Interviewer: The target is a DUF721 domain-containing protein from the Patescibacteria group, and the largely helical site mixes acidic and basic side chains with aromatics and small alanines. How does an antibody Fv satisfy those charges while covering the nonpolar surface between them?

The target sequence is: MSLEPIRRFLPRAIQTAGIAEQVTAARVLFEAKQSLVRLWGEEKAAYVEMVSFAEGTLKIASRAGAALQELKMQTVRFQNDVNRVLGGKVVKKILLVNK

The starting Fv is: VH: EVQLQQSGAELVRPGASVKLSCTASGFTFTSYDIHWVKQRPEQGLEWIGRIYPGLGDTRYAPKFQDKATITADTSSNTAYLQLSSLTSEDTAVYYCTRRLTFFIPAMAYWGQGTTLTVSS VL: DIQMTQTTSSLSASLGDRVTISCRASQDIYKNLNWYQQKPDGTVKLLIYYANKLHSGVPSRFSGSGSGTDYSLTISNLEQEDIATYFCQQTYKSPYTFGGGTKVEIK

Predicted starting complex, target first:
């Protein structure tokens, strides 16, 4: 699934002055999901929801406790892959919650 | 120690249904997929499908979509394989297996197998 | 569906021999290949996953290799307990499919 960032609809000048300094939460959630798919495939990635991003914290939820436990063991690898795609240390903390 | 204990051999008539069981111990039952595999005499192994007992989600090979129903009872740590409209083609040994991790699908642990014979 | 082919259905070898079993996929499976051992009594064990990763508790005389469509299992020093049938399996795409098996006997 593709959740293209809204920034493609914004003028270049606005993106340079404001949006480039504010990586949108929607972009972070999209790229985090794509990172999960690259690492573990689409079937099991579907068990994981990227809930929200605020103040450097990416909140991730799942009804599958085993998915959260395996993600907890892989937090650094996952966070680094997401930040690589985002072009900087945008995600600073990952919060894993049951839903 | 991870164990998958399967129910005993079954002898059934064509057209009937049967329900095979697989009781798990030594791990958190709700955390790992349980797969079912069919082996006919002198033939290879066929993947039937799997269940994730934590949520009850299933997936089947297309060949078995209308033949097999996989369920789980988390109160007894038991997975089930129900086979309907039995024919001689269903005569086989059936294995339950547990995958290695939530994300890695290699079948790390196997039950002892249950022999099903469909005979008139 | 991805077909898995083990062209050798049985082989005989002497104790101590190096034995190699081949497995071919009908398309690239990106190393999503597992090897299983089935003893004559029906007991099945995982040996190798992701083409070359040794499962815990499996003797180091077992090793796996390959990529793309061509994979192999090697037993470097055949022992009596290795009398079994060996199956490959792909887990890249559902339905997960197995090779036809290769029976190993001691002559």
């Amino acid at each position: 699934m593709s959740l293209e960032p809204i920034r493609r609809f914004l003028p270049r000048a606005i993106q340079t002055a404001g949006i480039a300094e504010q990586v949108t939460a929607a972009r972070v959630l999209f790229e985090a999901k794509q990172s999960l798919v690259r690492l573990w495939g689409e079937e099991k990635a579907a068990y994981v929801e990227m809930v929200s991003f605020a103040e450097g914290t990416l909140k991730i939820a799942s009804r599958a406790g085993a998915a959260l436990q395996e993600l907890k063991m892989q937090t650094v690898r996952f966070q680094n892959d997401v930040n690589r795609v985002l072009g900087g240390k945008v995600v600073k903390k990952i919060l894993l919650v049951n839903k | 120690e991870v164990q998958l204990q399967q129910s005993g051999a079954e002898l059934v008539r064509p057209g009937a249904s049967v329900k095979l069981s697989c009781t798990a111990s030594g791990f958190t039952f709700t955390s790992y997929d349980i797969h079912w595999v069919k082996q006919r005499p002198e033939q290879g192994l066929e993947w039937i499908g799997r269940i994730y007992p934590g949520l009850g989600d299933t997936r089947y090979a297309p060949k078995f979509q209308d033949k097999a129903t996989i369920t789980a009872d988390t109160s007894s740590n038991t997975a089930y394989l129900q086979l309907s409209s039995l024919t001689s083609e269903d005569t086989a040994v059936y294995y339950c297996t547990r995958r290695l991790t939530f994300f890695i699908p290699a079948m790390a642990y196997w039950g002892q197998g249950t022999t099903l014979t469909v005979s008139s | 569906d991805i077909q898995m082919t083990q062209t050798t259905s049985s082989l005989s070898a002497s104790l101590g021999d190096r034995v190699t079993i081949s497995c071919r996929a009908s398309q690239d499976i990106y190393k999503n290949l597992n090897w299983y051992q089935q003893k004559p009594d029906g007991t099945v064990k995982l040996l190798i996953y992701y083409a070359n990763k040794l499962h815990s508790g499996v003797p180091s005389r077992f090793s796996g290799s390959g990529s793309g469509t061509d994979y192999s299992l090697t037993i470097s020093n055949l022992e009596q307990e290795d009398i079994a049938t060996y199956f490959c399996q792909q887990t890249y795409k559902s339905p997960y499919t197995f090779g036809g098996g290769t029976k190993v006997e001691i002559k």

Designer: It has to match the chemistry position by position. Every structure and binding effect here is computed, a judgment from a model's view of the interface, and none is measured. Numbering runs sequentially along each chain. Antibody residues carry VH or VL, and the rest are the target's. The parent is the best design so far.

Interviewer: Take VH D57V. In CDR-H2, VH Asp57 lies against Tyr47 and hydrogen-bonds to it. What does valine do?

Designer: The modelled interface deteriorates sharply. Valine only grazes Tyr47 and cannot hydrogen-bond through its side chain, so this spot probably needs a polar partner for the tyrosine.

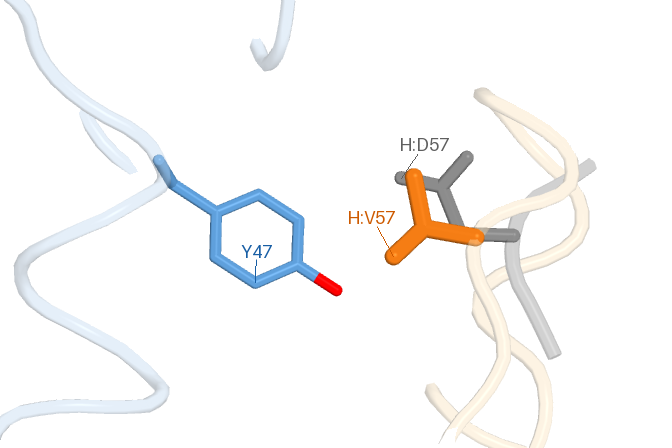
VH D57V beside Tyr47, with the old side chain gray, the new one orange and target residues blue. Only one of the repeated predictions is pictured each time, with dashes for its possible hydrogen bonds; the text counts only contacts that most of the models share.

Interviewer: And VH L55M + R59K + F102I? VH Leu55 touches Tyr47 and Arg63, and VH Arg59 touches Glu43. In CDR-H3, VH Phe102 contacts Lys44, Tyr47, Ala64, Ala66 and Ala67, with a backbone hydrogen bond to Glu70.

Designer: That ranks far worse, and the model finds no reliable binding position. Losing the broad phenyl ring is a plausible cause, but the substitutions cannot be separated.

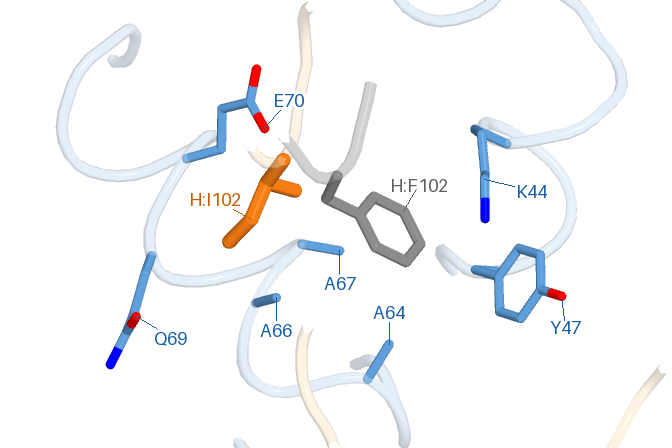
VH F102I laid onto the parent's pose, with Lys44, Tyr47, Ala64, Ala66, Ala67 and Glu70.

Interviewer: VH Tyr52, in CDR-H2, rests against Tyr47 and Ala64. What about VH Y52R?

Designer: It is predicted to weaken binding greatly, and the docking becomes uncertain. A flexible, charged side chain presumably suits this nonpolar patch less well than a ring.

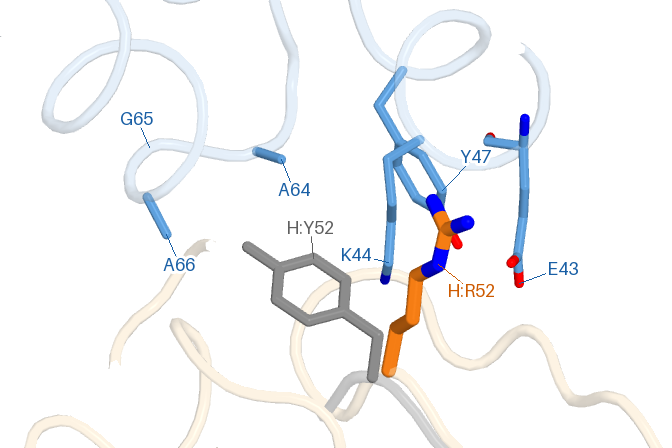
VH Y52R laid onto the parent's pose, near Lys44, Tyr47 and Ala64.

Interviewer: Consider VH F103M + VL Y96F. VH Phe103 contacts Trp40, Lys44, Ala67 and Glu70, its backbone bonding to Glu70. VL Tyr96, in CDR-L3, hydrogen-bonds to Glu43.

Designer: The calculation disfavors the pair. Methionine still reaches Trp40, Lys44 and Glu70, but the backbone bonds from VH 102 and 103 to Glu70 disappear. VL Phe96, lacking the hydroxyl, has no lasting contact. Either loss could matter.

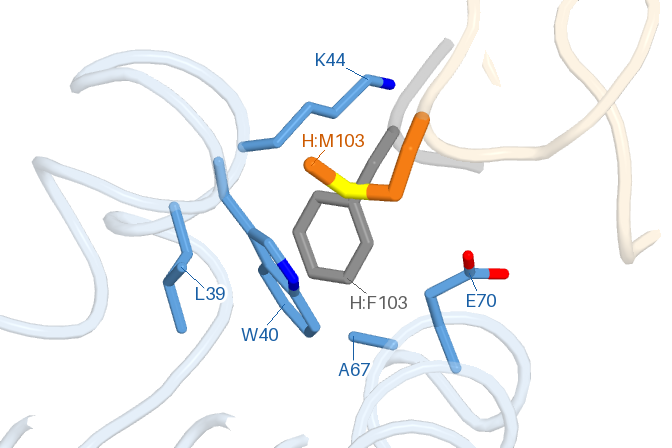
VH F103M among Trp40, Lys44, Ala67 and Glu70.

Interviewer: Back at the ring against Tyr47 and Ala64, how does VH Y52F fare?

Designer: The modelled interface improves, and this becomes the parent. Phenylalanine keeps those contacts while the Fv settles differently. VH Phe102 gains Trp40 but leaves Ala64, and Glu70 loses its hydrogen bonds to VH Thr101 and the VH Phe102 backbone. Perhaps the patch prefers a ring without a hydroxyl, though the contacts alone don't explain the gain.

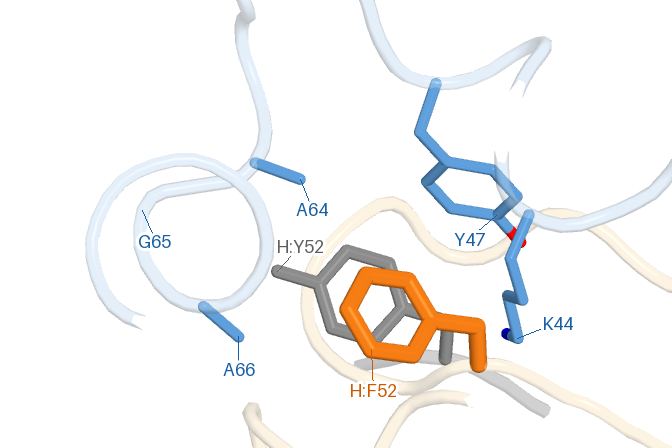
VH Y52F with Tyr47, Ala64 and Ala66.

Interviewer: What of VH S31N + F52Y? VH Ser31, in CDR-H1, just brushes Ala66, while VH Phe52 meets Tyr47 and Ala64.

Designer: It ranks worse than the parent. Asparagine is equally peripheral, the restored tyrosine keeps only Ala64, and VH Phe102 loses Trp40. Given the previous design, the returning hydroxyl is the likelier cause.

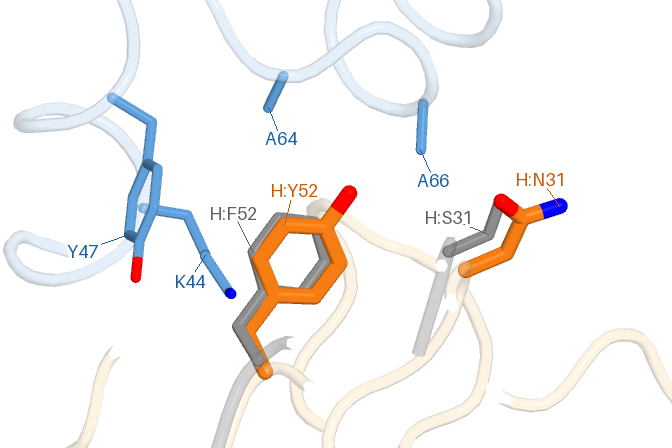
VH S31N + F52Y with Tyr47, Ala64 and Ala66.

Interviewer: VH Thr101 has no persistent target contact in this parent. What happens with VH T101G?

Designer: It is strongly disfavored. Glycine hardly meets Glu70. VH Phe102 regains Ala64 and its backbone bond to Glu70, and VH Phe103 picks up Ala67, but VH Phe102 loses Trp40 and a salt bridge from VH Arg99 to Glu43 breaks. Glycine may leave CDR-H3 too flexible.

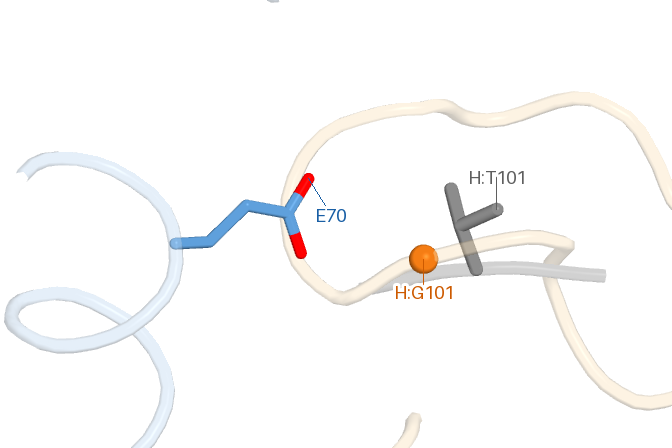
VH T101G beside Glu70.

Interviewer: Then VH F102V + F103L. VH Phe102 currently touches Trp40, Lys44, Tyr47, Ala66 and Ala67, and VH Phe103 touches Trp40, Lys44, Glu70 and Gln74.

Designer: The prediction is much weaker binding, with no dependable arrangement of the complex. Shrinking both rings together probably leaves too little to fill this surface, though neither substitution is isolated.

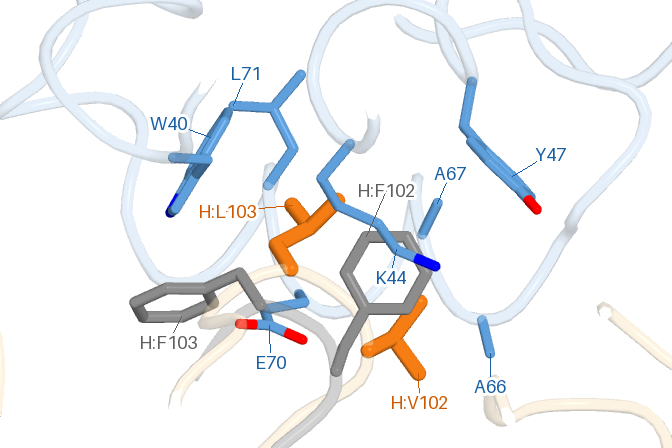
VH F102V + F103L with Trp40, Lys44, Tyr47, Ala66, Ala67 and Glu70.

Interviewer: How about VH R99T + F103H? VH Arg99 pairs with Glu43 but sits near the like-charged Lys44, and VH Phe103 has the contacts just described.

Designer: This is predicted to strengthen binding, and both substitutions carry forward. The Fv repositions, and threonine makes no stable contact. Histidine lies against Trp40 and Gln74, hydrogen-bonds to Glu70 and Gln74, and also bonds to Glu70 through its backbone. VH Thr101 regains its bond to Glu70, VH Phe102 adds Ala64 and a backbone bond to Lys44, and VH Arg50 no longer crowds Lys44. Reduced repulsion and new hydrogen bonds could both contribute.

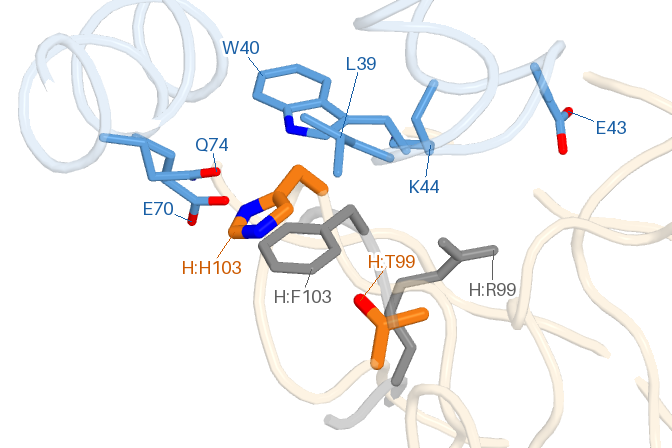
VH R99T + F103H with Trp40, Glu43, Lys44, Glu70 and Gln74.

Interviewer: Now VH D33S + H103I + VL T91L. VH Asp33, in CDR-H1, forms a salt bridge with Lys44, VH His103 bonds to Glu70 and Gln74, and VL Thr91 skims Trp40 and Gly41.

Designer: The design ranks far below the parent. Serine offers Lys44 only a neutral hydrogen bond. Isoleucine touches Trp40, Ala67 and Glu70 without hydrogen bonding, and leucine skims Gly41. VH Phe102 also loses Trp40 and its backbone bond to Glu70. I suspect the lost salt bridge and backbone bonds, without being able to divide the blame.

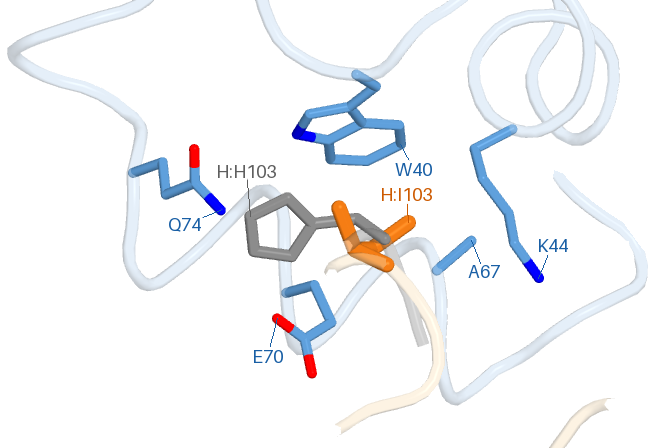
VH H103I with Trp40, Ala67, Glu70 and Gln74.

Interviewer: And VH D33Q + VL Y92V + Y96N? Besides the VH Asp33 bridge to Lys44, this involves VL Tyr92, which touches Val37 and bonds backbone to backbone with Glu42, and VL Tyr96, which lies against Glu43 and bonds to it.

Designer: The calculation heavily disfavors it and cannot place the Fv with confidence. Removing a charge partner and two large rings at once may simply cost too much.

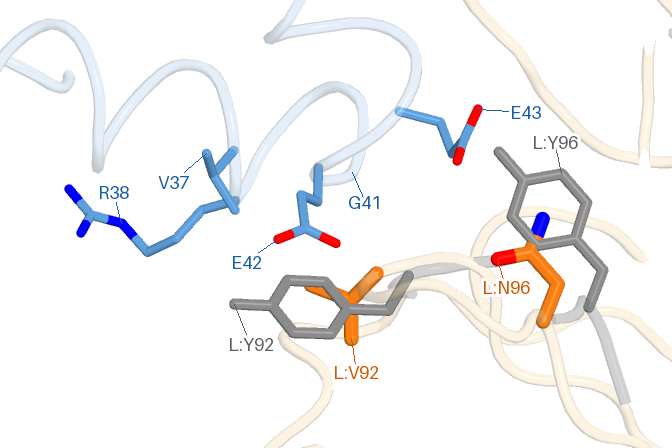
VL Y92V + Y96N with Val37, Glu42 and Glu43.

Interviewer: What about VL T91K + Y96N, replacing the threonine that skims Trp40 and Gly41 and the tyrosine bonded to Glu43?

Designer: The modelled interface deteriorates badly. Lysine only grazes the stretch from Trp40 to Glu43, and asparagine scarcely reaches Glu43. VH Arg50 loses its salt bridge to Glu43, although VH Asp33 gains a bond to Tyr47. Asparagine is probably too short to replace tyrosine, and lysine may add to the disturbance.

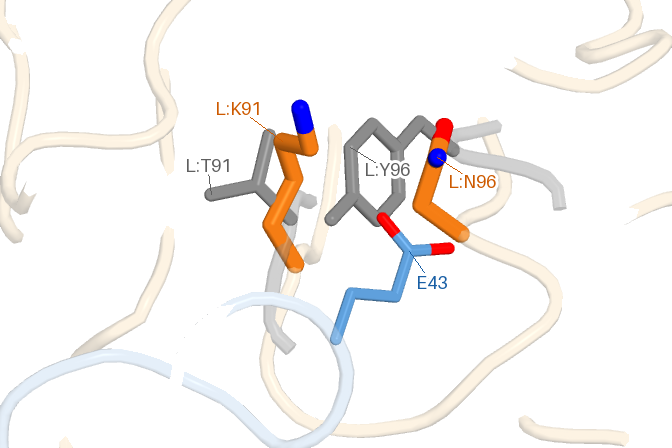
VL T91K + Y96N near Glu43.

Interviewer: Take VH F102Y + VL K93E + Y96S. VH Phe102 spans Trp40, Lys44, Tyr47 and the alanines, with backbone bonds to Lys44 and Glu70. VL Lys93 rests against Glu42, and VL Tyr96 bonds to Glu43.

Designer: Predicted binding weakens greatly, and no trustworthy pose emerges. Glutamate could repel Glu42, serine may fall short of Glu43, and the added hydroxyl may fit poorly among alanines. These remain guesses.

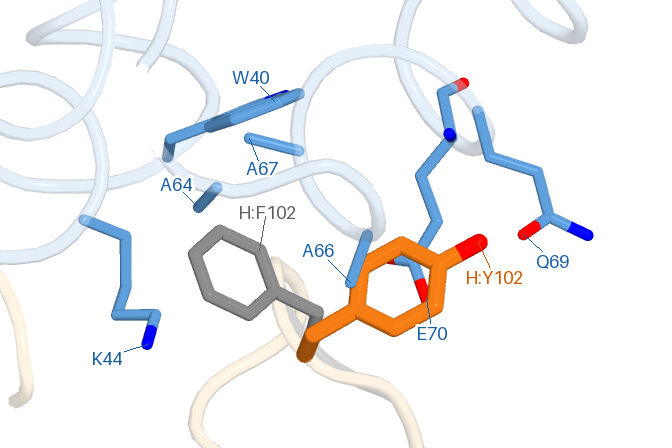
VH F102Y laid onto the parent's pose, with Trp40, Lys44, Ala64, Ala66, Ala67 and Glu70.

Interviewer: How does VH S31N + T101Y + H103L fare? VH Ser31 brushes Ala66, VH Thr101 hydrogen-bonds to Glu70, and VH His103 touches Trp40 and bonds to Glu70 and Gln74.

Designer: The calculation favors it, making it the new parent. Asparagine stays peripheral, and tyrosine lies against Glu70. Leucine contacts Trp40, Ala67 and Glu70, keeping the backbone bond that the isoleucine design lacks. VL Tyr50 gains Leu39, while VH Phe102 gives up packing against Trp40 and Lys44. The new packing may outweigh the lost side-chain hydrogen bonds, but no single substitution can take the credit.

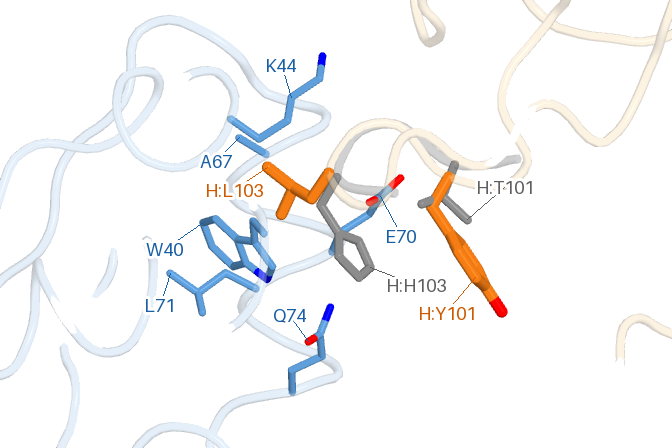
VH T101Y + H103L with Trp40, Ala67, Glu70 and Gln74.

Interviewer: And VH R50Q + Y101F + VL Y92V? VH Arg50 bridges to Glu43 and hydrogen-bonds to Tyr47, VH Tyr101 lies against Glu70, and VL Tyr92 contacts Val37 and the Glu42 backbone.

Designer: That ranks worse. Glutamine merely grazes Lys44, phenylalanine hardly touches Glu70, and valine keeps the backbone bond but loses Val37. VH Asp57 gains a salt bridge to Arg63 while losing its packing against Tyr47, which apparently doesn't compensate.

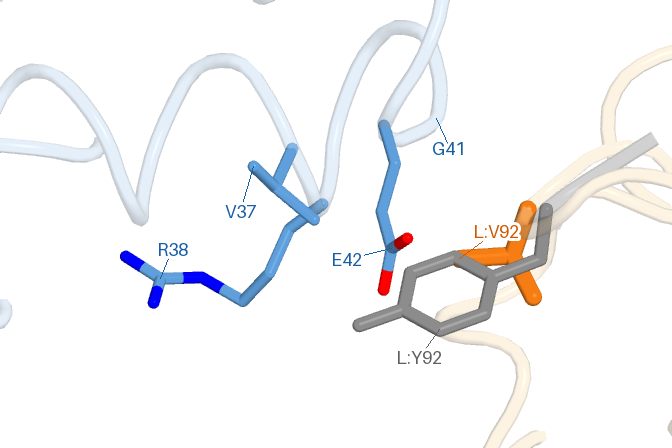
VL Y92V with Val37, Arg38, Gly41 and Glu42.

Interviewer: Which design comes out best overall?

Designer: The one carrying VH S31N + Y52F + R99T + T101Y + F103L, with VL unchanged. It ranks far better than the start, and its predicted interface is confident.

Its sequence is: VH: EVQLQQSGAELVRPGASVKLSCTASGFTFTNYDIHWVKQRPEQGLEWIGRIFPGLGDTRYAPKFQDKATITADTSSNTAYLQLSSLTSEDTAVYYCTRTLYFLIPAMAYWGQGTTLTVSS VL: DIQMTQTTSSLSASLGDRVTISCRASQDIYKNLNWYQQKPDGTVKLLIYYANKLHSGVPSRFSGSGSGTDYSLTISNLEQEDIATYFCQQTYKSPYTFGGGTKVEIK

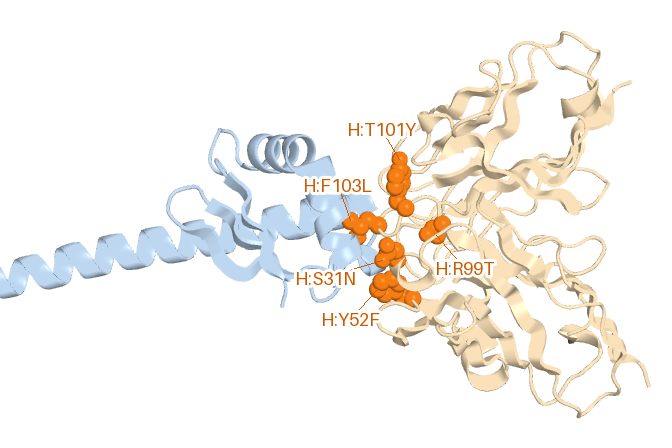
The final complex, with the target pale blue, the Fv pale orange and side chains that differ from the start as orange spheres.

Interviewer: So what does this target want from a binder?

Designer: The predictions favor a nonpolar core: VH Phe52 against Tyr47 and Ala64, VH Phe102 across Tyr47 and the alanines, and VH Leu103 against Trp40 and Ala67. The CDR-H3 backbone bonds to Lys44 and Glu70, with VH Tyr101 alongside Glu70.

Around that core they favor matched polar partners: VH Asp33 for Lys44, VH Asp57 for Tyr47, VH Arg50 and VL Tyr96 for Glu43, and VL Tyr92 and VL Lys93 for Glu42. A neutral residue at VH 99 may help by keeping positive charge away from Lys44.

The clearest things to avoid are valine at VH 57, arginine at VH 52 and glycine at VH 101. Every design that replaces VH Asp33, VH Phe102 or VL Tyr96 also ranks worse, though always with other substitutions present.